Engineer: The target is a pentapeptide repeat-containing protein, with this sequence: MSTIKLSQEEVDFKLDLGLGFMQIRDLYGYDLSGVDFSNRHLENVSFTDSILTGAIFTGVTFGDNVLFWDTDIEGAVNLDLVQVKEIGSRNGTTTYIPYSNRVCCGCFEGTLEEFEETVQVVHKCNPQFLKEYSDAIAQFKAVREERKTNEGQH

The starting design is a 68-residue minibinder: MRRSRKDRARQREIRMLFLIIRLALKYIVEKLVKELGLDEEEAEKVSMELYRDVMKKLAKKFGPEEIV

Folding the sequences together gives this model.
Amino acid sequence: MSTIKLSQEEVDFKLDLGLGFMQIRDLYGYDLSGVDFSNRHLENVSFTDSILTGAIFTGVTFGDNVLFWDTDIEGAVNLDLVQVKEIGSRNGTTTYIPYSNRVCCGCFEGTLEEFEETVQVVHKCNPQFLKEYSDAIAQFKAVREERKTNEGQH
Amino acid sequence: MRRSRKDRARQREIRMLFLIIRLALKYIVEKLVKELGLDEEEAEKVSMELYRDVMKKLAKKFGPEEIV
């Protein structure tokens, strides 16, 4: 109800801003429905808690620090992300970006390999959560391999 | 729905802490490569070892459920 909807122009302004060291562009917690991101190289931007219904990601590439914690991607167009919902200790959403091989989960952001190690370290004695995260990781690895196969066909 | 307002605020704080730590580690490794001549494989190994140690300390501090 109180989610602020950003216009195309407002989003473009935020994405085109120059950044200082360690800064992240703030698209956090907005309604970004229908926004056209086509052909952008996205980097140093947070979509955390945002709504992407109908937003267009045709031709988007992903650089460093593109954050998707708890992002609602239902109905986004050509957004190449994988989400596994309702898993883990917080019954949360784990998001994987195949293009950059990065995961957002809980408070974690990092590579799939770092995520796998983190799960093992922090949930060493929690077989239920280890199982749920391992299944998600297997799914992410399968998607990663599928993407490699498709690239090899060209 | 499952998280209180206080719980969401704490999660945002921890997320920002993790992001700051990760960016700082990346910066440190990049400086070590430029200043000390580590190759990329060696730099990645250093980064991974540091990250693992930080994650252990943060899981102990905040509890594993706050991490993943």

Where does it sit?

Analyst: Its first helix lies across target M22, W69, D70 and C107. Its second meets the target helix carrying E114, E117, V121 and V122, and its C-terminal tail reaches target R90 and F108. All structures and outcomes here are computational predictions about the interface, not measurements.

Engineer: Each step mutates the incumbent, the best design so far. What happens to affinity when E66P is introduced?

Analyst: Predicted affinity falls sharply. Binder E66, in the tail, forms a salt bridge with target R90, whereas the variant cannot be placed reliably. Proline removes the charge and restricts the backbone, and either could unsettle the tail. The starting design stays.

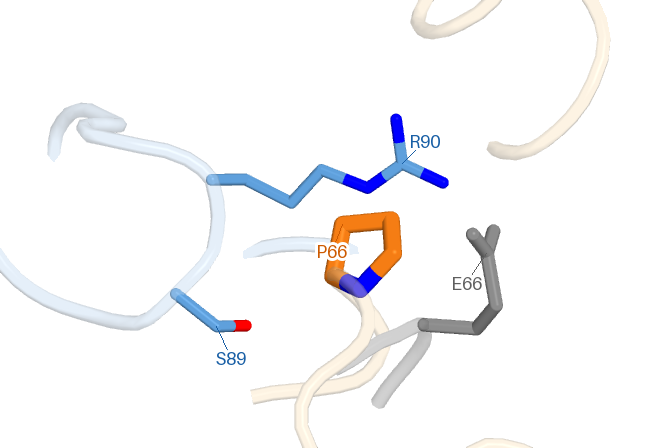
E66P is shown beside target S89 and R90, with the old side chain gray, the new one orange and target residues blue. Dashes in these pictures mark polar contacts in a single prediction; the text goes by what most predictions agree on, which may be fewer bonds.

Engineer: Does binding get worse or better with M48K, R52N and V68N?

Analyst: Much worse, by prediction, and the binder's position becomes uncertain. In the incumbent's second helix, M48 touches target E114 and R52 pairs with target E117. Binder V68 nestles among target C105, F108, F115, V119, V122 and Y133. Polar asparagine probably suits that hydrophobic pocket poorly, but any of the three could contribute. None is kept.

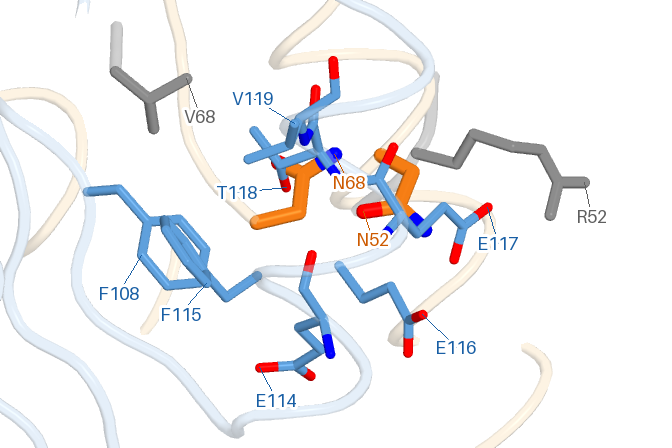
V68N and R52N are laid onto the earlier pose, near target F108 and residues E114 to V119.

Engineer: Does R10I make the binder stick better?

Analyst: No, predicted binding stays roughly where it was. Binder R10, in the first helix, sits near the like charge of target R90. Isoleucine makes no lasting contact, while binder L19 gains one with target W69. Relieving that repulsion apparently matters little, and R10 remains.

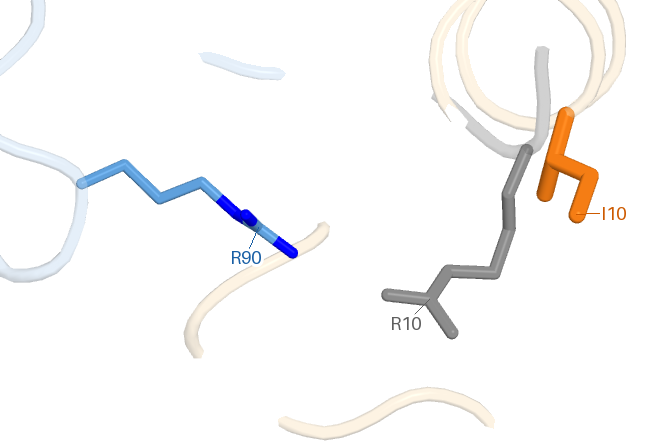
R10I is shown with target R90.

Engineer: Categorise I14L: affinity-enhancing, affinity-reducing or affinity-neutral.

Analyst: Affinity-enhancing, as modelled, so L14 joins the incumbent. Both side chains rest against target C107 from the first helix. Binder R22 trades its salt bridge with target E114 for a hydrogen bond to target N65, binder Y51 meets target E114, and binder E66 gains a backbone hydrogen bond with target C107. Leucine branches farther from the backbone, which may let the helix settle better.

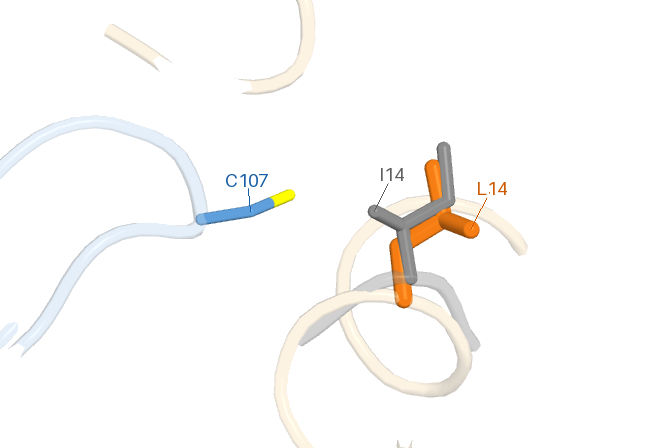
I14L is shown with target C107.

Engineer: What happens to affinity with L25R?

Analyst: Predicted affinity holds steady. Binder L25, in the first helix, has no consistent partner, while arginine lies against target E114 and forms a salt bridge. However, the contacts just gained by binder Y51 and E66 disappear, perhaps cancelling the benefit. The incumbent is unchanged.

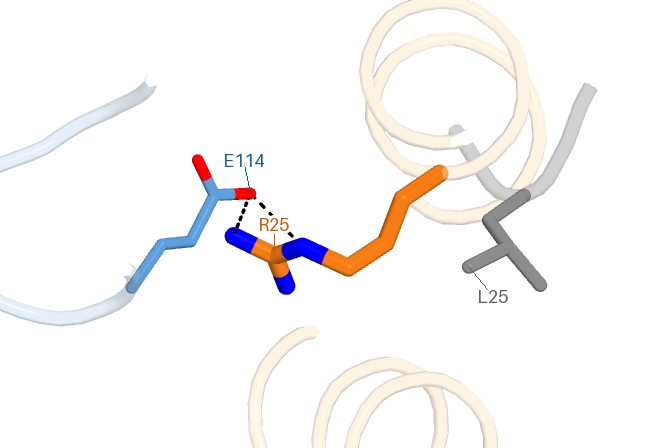
L25R is shown with target E114.

Engineer: Is binding worse or better with R15M, Y51L and P64K?

Analyst: Far worse in the prediction, with no dependable pose, so all are dropped. Binder R15, in the first helix, lies against target W69 and C107, pairs with D70 and hydrogen-bonds to the G106 backbone. Binder Y51, in the second, hydrogen-bonds to target T118, and the tail's P64 touches target V122. Methionine and leucine cannot reproduce those polar bonds, which may explain part of the loss.

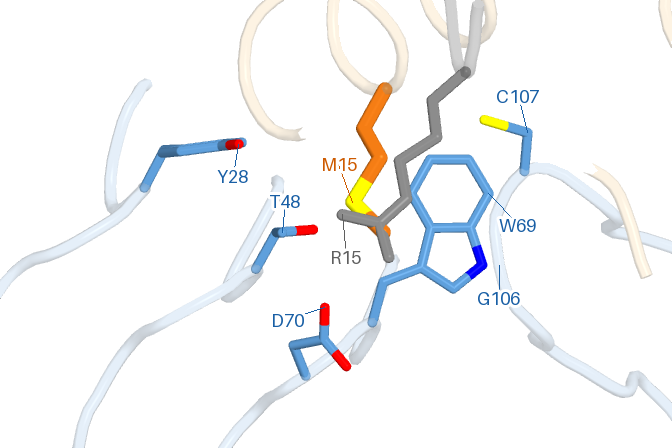
R15M is shown among target W69, D70, G106 and C107.

Engineer: Do L25R, M55V and A59V together make the binder stick better?

Analyst: Yes, they improve predicted binding, and all three carry forward. Binder R25 again pairs with target E114. In the second helix, position 55 shifts from target T118 to V121, and position 59 offers target V122 a larger hydrophobic group. Binder F18 gains target F108, though some other contacts lapse. Since L25R alone is neutral, one or both valines probably help, possibly in concert with it.

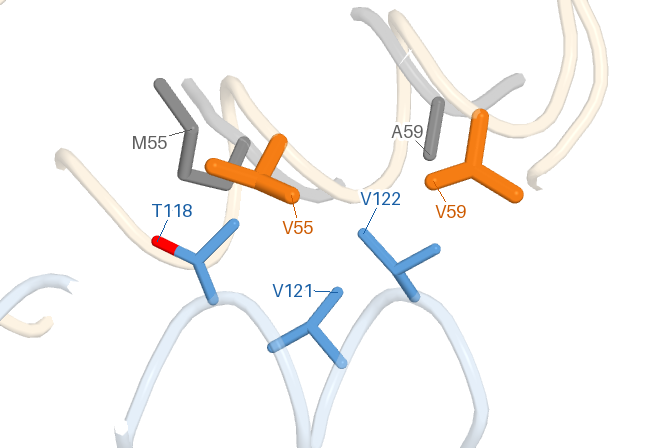
M55V and A59V are shown with target T118, V121 and V122.

Engineer: How would you categorise R15L's effect on affinity?

Analyst: Strongly affinity-reducing, as computed. Leucine touches target L67 and W69 but loses arginine's contact with C107, salt bridge to D70 and hydrogen bond to G106. Binder R3 picks up target D70 without rescuing the design. This lone mutation suggests that hydrophobic packing cannot replace arginine's reach and polar bonds here. R15 stays.

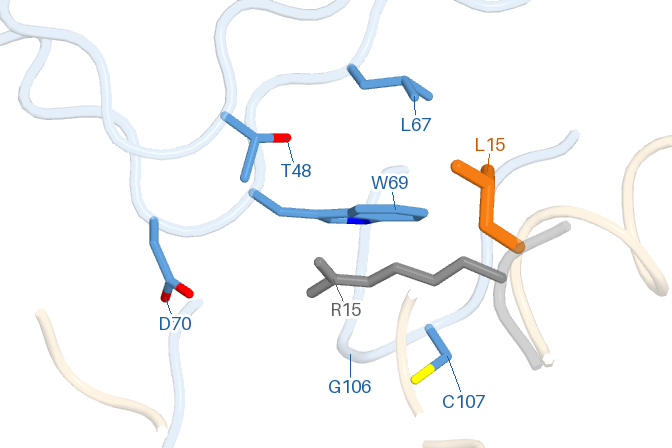
R15L is shown among target L67, W69, D70, G106 and C107.

Engineer: What happens to affinity when R2P, R22M, E65S and V68I are introduced?

Analyst: Predicted affinity rises, making this the incumbent. In the first helix, binder R22 bonds with target N65 and E109 but sits near positively charged R102; methionine instead lies against target F108 and E114. Binder I68 retains target C105 and V122 and adds packing against T118, V119 and H123, though the backbone bond to H123 goes. Binder position 2 remains unengaged, and position 65 keeps its backbone bond to target R90. Less repulsion and a fuller pocket are plausible reasons, but neither is isolated.

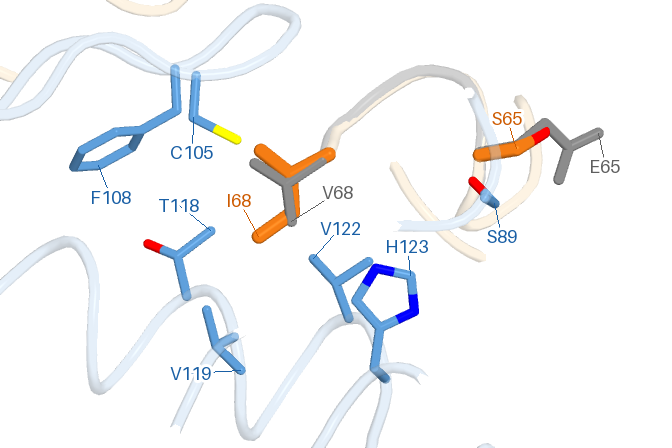
V68I and E65S are shown with target S89, C105, F108, T118, V119, V122 and H123.

Engineer: Does binding get worse or better with M48L, Y51F and L58I?

Analyst: Worse, the prediction says. All lie in the binder's second helix. M48 rests against target E114 and E117, whereas leucine only grazes E114. Phenylalanine lacks the hydroxyl for Y51's hydrogen bond to target T118 and makes only faint contact. Binder position 58 has no steady partner either way, so the other two are likelier causes. The incumbent stands.

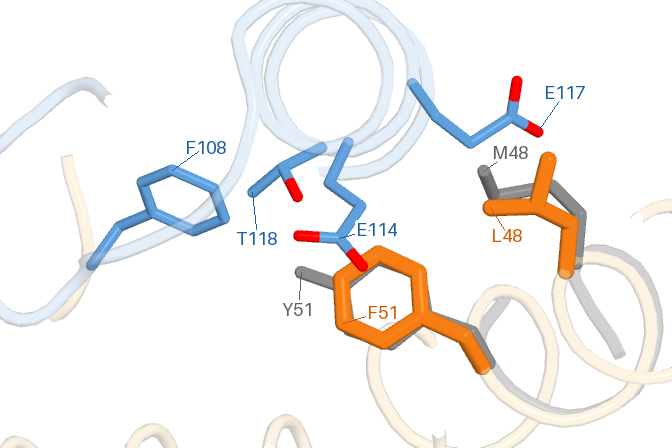
Y51F and M48L are shown with target F108, E114, E117 and T118.

Engineer: Do R15H, L19E, Y51F and K56R make it stick better?

Analyst: No, predicted binding is far worse, and the pose changes. Binder R15 and L19 both cover target W69; their replacements end up by target I4 and Y30 for histidine, and like-charged target E10 for glutamate. Binder position 51 loses target T118, and position 56 moves from target V121 to target L19. Disrupting the patch around W69 may dislodge the binder. Nothing is kept.

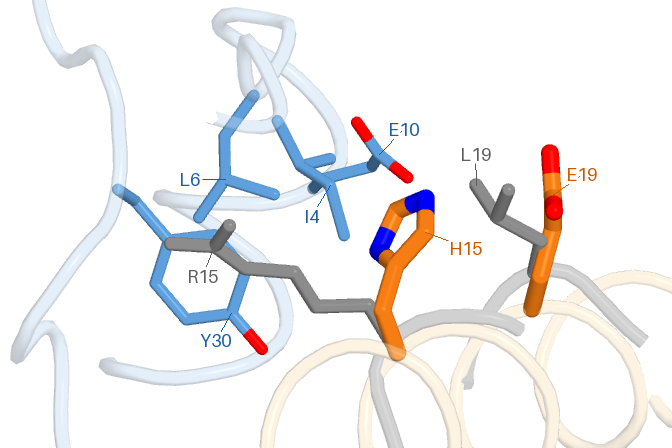
R15H and L19E are shown near target I4, L6, E10 and Y30, with the old binder laid onto the new pose.

Engineer: Categorise the combination R3N, Y51F, V55I and V59P.

Analyst: Strongly affinity-reducing in the model, so it is discarded. Binder R3, in the N-terminal loop, sits near target R90, while binder Y51, V55 and V59 engage target T118, V121 and V122. None of the replacements holds a contact, and binder P64 also loses target V122. Proline may distort the second helix, although its effect cannot be separated from the others.

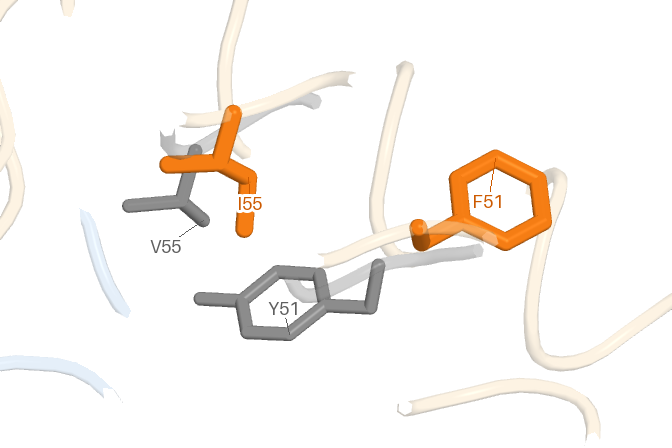
Y51F and V55I are shown with the old binder laid onto the new pose and no target residue close enough to draw.

Engineer: What happens to affinity with R3K, L19N, M22E and R52K?

Analyst: Predicted affinity falls steeply. Binder position 19 exchanges packing against target L67 and W69 for a hydrogen bond to N65. Binder E22 pairs with target R102 but loses F108 and approaches acidic E109 and E114. Binder K52 preserves the bridge to target E117, and K3 has no stable partner. Lost hydrophobic contact and added repulsion are likely culprits. The incumbent remains.

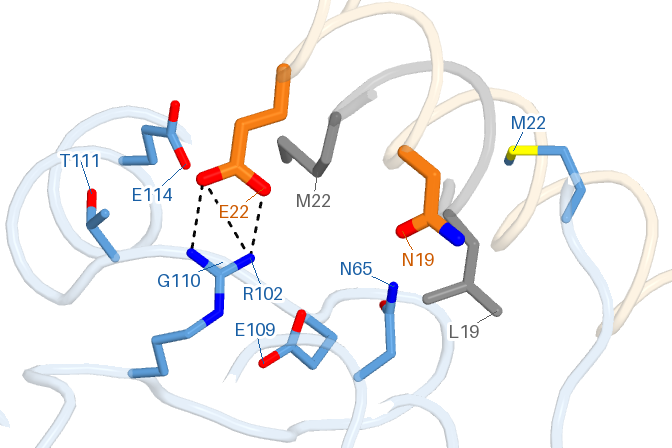
M22E and L19N are shown with target M22, N65, R102, E109 and E114.

Engineer: Is binding worse or better with M22K, L23D and K26N?

Analyst: Worse, as predicted, so these first-helix mutations are dropped. Binder K22 hydrogen-bonds to target N65 but gives up methionine's packing and returns a positive charge near target R102. Binder L23 rests on the target's M22, which aspartate merely brushes, and binder N26 loses lysine's salt bridge to target D64. Each could cost something.

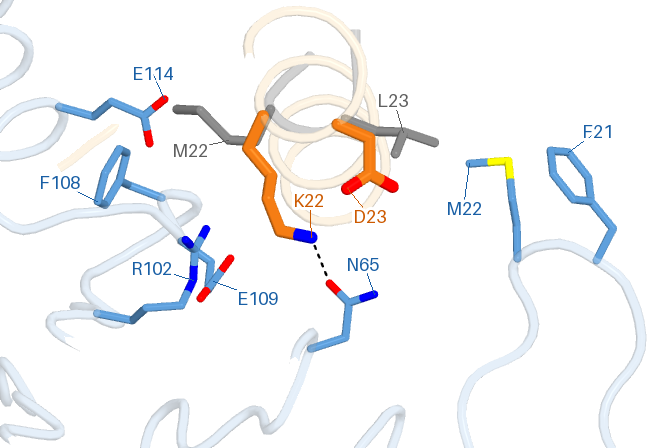
M22K and L23D are shown with target F21, M22, N65, R102, F108 and E114.

Engineer: Do M1E, R15L, L23Y and M48K make the binder stick better?

Analyst: No, they make computed binding much worse. Binder L15 keeps only target C107, and binder L19 leaves target L67 and W69. Binder Y23 adds target F21, binder K48 keeps target E117 but loses E114, and the N-terminus stays unengaged. R15L is damaging alone in an earlier incumbent, making it the leading suspect. None carries forward.

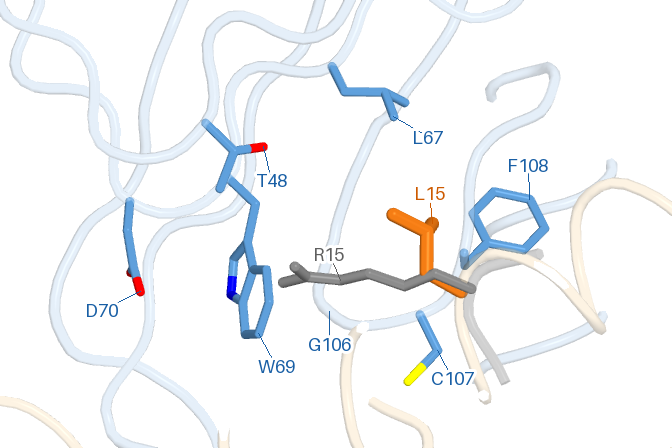
R15L is shown with target L67, W69, D70, G106, C107 and F108.

Engineer: Categorise Y51H: enhancing, reducing or neutral.

Analyst: Affinity-reducing, by prediction. Histidine keeps the hydrogen bond to target T118, adds another to the E114 backbone and touches F108, E114 and E117. Those contacts do not explain the decline. The cost may lie nearby, where binder M22 loses packing against target F108 and binder R25 against target E114. Y51 stays.

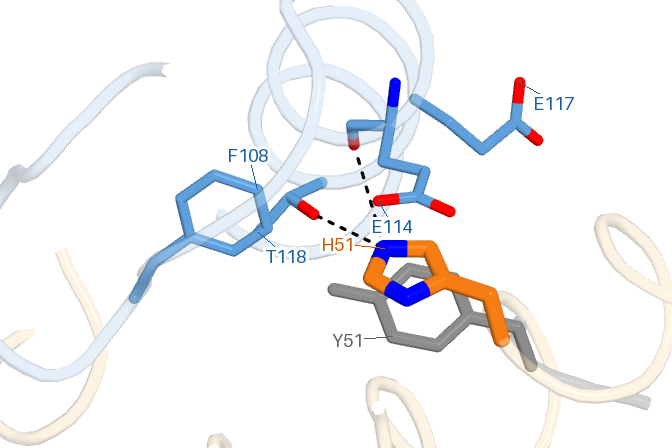
Y51H is shown with target F108, E114, E117 and T118.

Engineer: What happens to affinity when R3K, M48L and Y51F are introduced?

Analyst: Predicted affinity falls. Binder K3 leaves a positive charge near target R90, binder L48 retains target E117 without E114, and binder F51 replaces the hydrogen bond to target T118 with glancing contacts. M48L and Y51F again lose together, suggesting that at least one fits poorly. The incumbent holds.

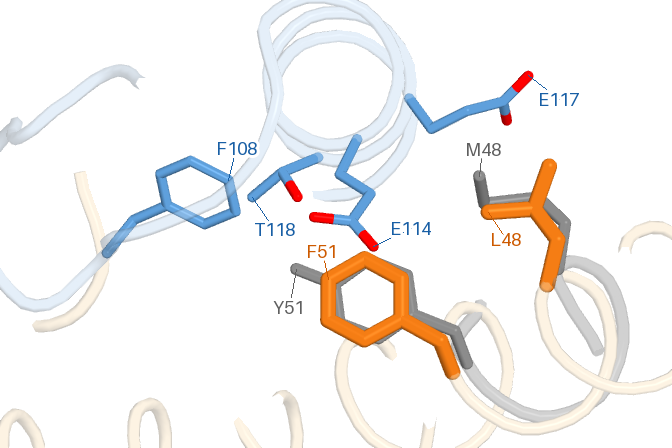
Y51F and M48L appear beside target F108, E114, E117 and T118.

Engineer: Does binding get worse or better with M22P, M48L and S65E?

Analyst: Worse, as modelled. Binder P22 keeps target E114 but loses F108, and proline may strain the first helix. Binder L48 touches target E113 and E114 rather than E114 and E117. Binder E65 retains the backbone bond to target R90 and adds S89. The individual effects are unresolved, and none is adopted.

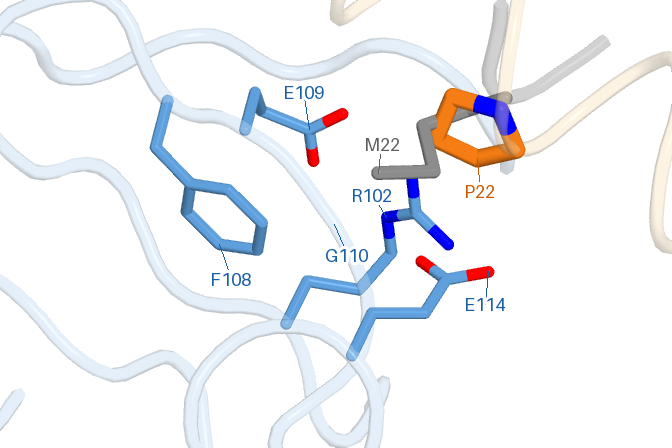
M22P is shown with target R102, F108, E109, G110 and E114.

Engineer: Which design is best overall?

Analyst: The one carrying R2P, I14L, R22M, L25R, M55V, A59V, E65S and V68I. It is predicted to bind far better than the start, with a confidently modelled interface: MPRSRKDRARQRELRMLFLIIMLARKYIVEKLVKELGLDEEEAEKVSMELYRDVVKKLVKKFGPSEII

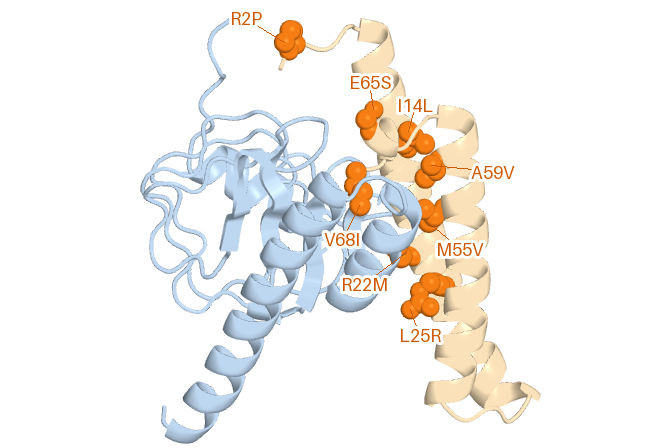
The whole final complex is shown with the target pale blue, the binder pale orange and side chains that differ from the start as orange spheres.

Engineer: What does this target want from a binder?

Analyst: The predictions most clearly favor arginine at binder position 15, reaching target W69, D70 and G106. Around it they favor hydrophobic side chains at 14, 18, 19, 22 and 23, with leucine preferred to isoleucine at 14. On the second helix, they favor tyrosine at 51 against target T118, methionine at 48 and valines at 55 and 59. The favored tail keeps E66 beside target R90 and puts isoleucine at 68 into the pocket by target C105, V119 and V122. Binder R25, K26 and R52 meet acidic target residues, though R25 alone brings no predicted gain.

The predictions disfavor replacing binder R15 or Y51 and putting proline at 66. With less certainty, because those mutations come in groups, they also disfavor polar or charged residues at 19, 22, 23 and 68, and proline within either helix.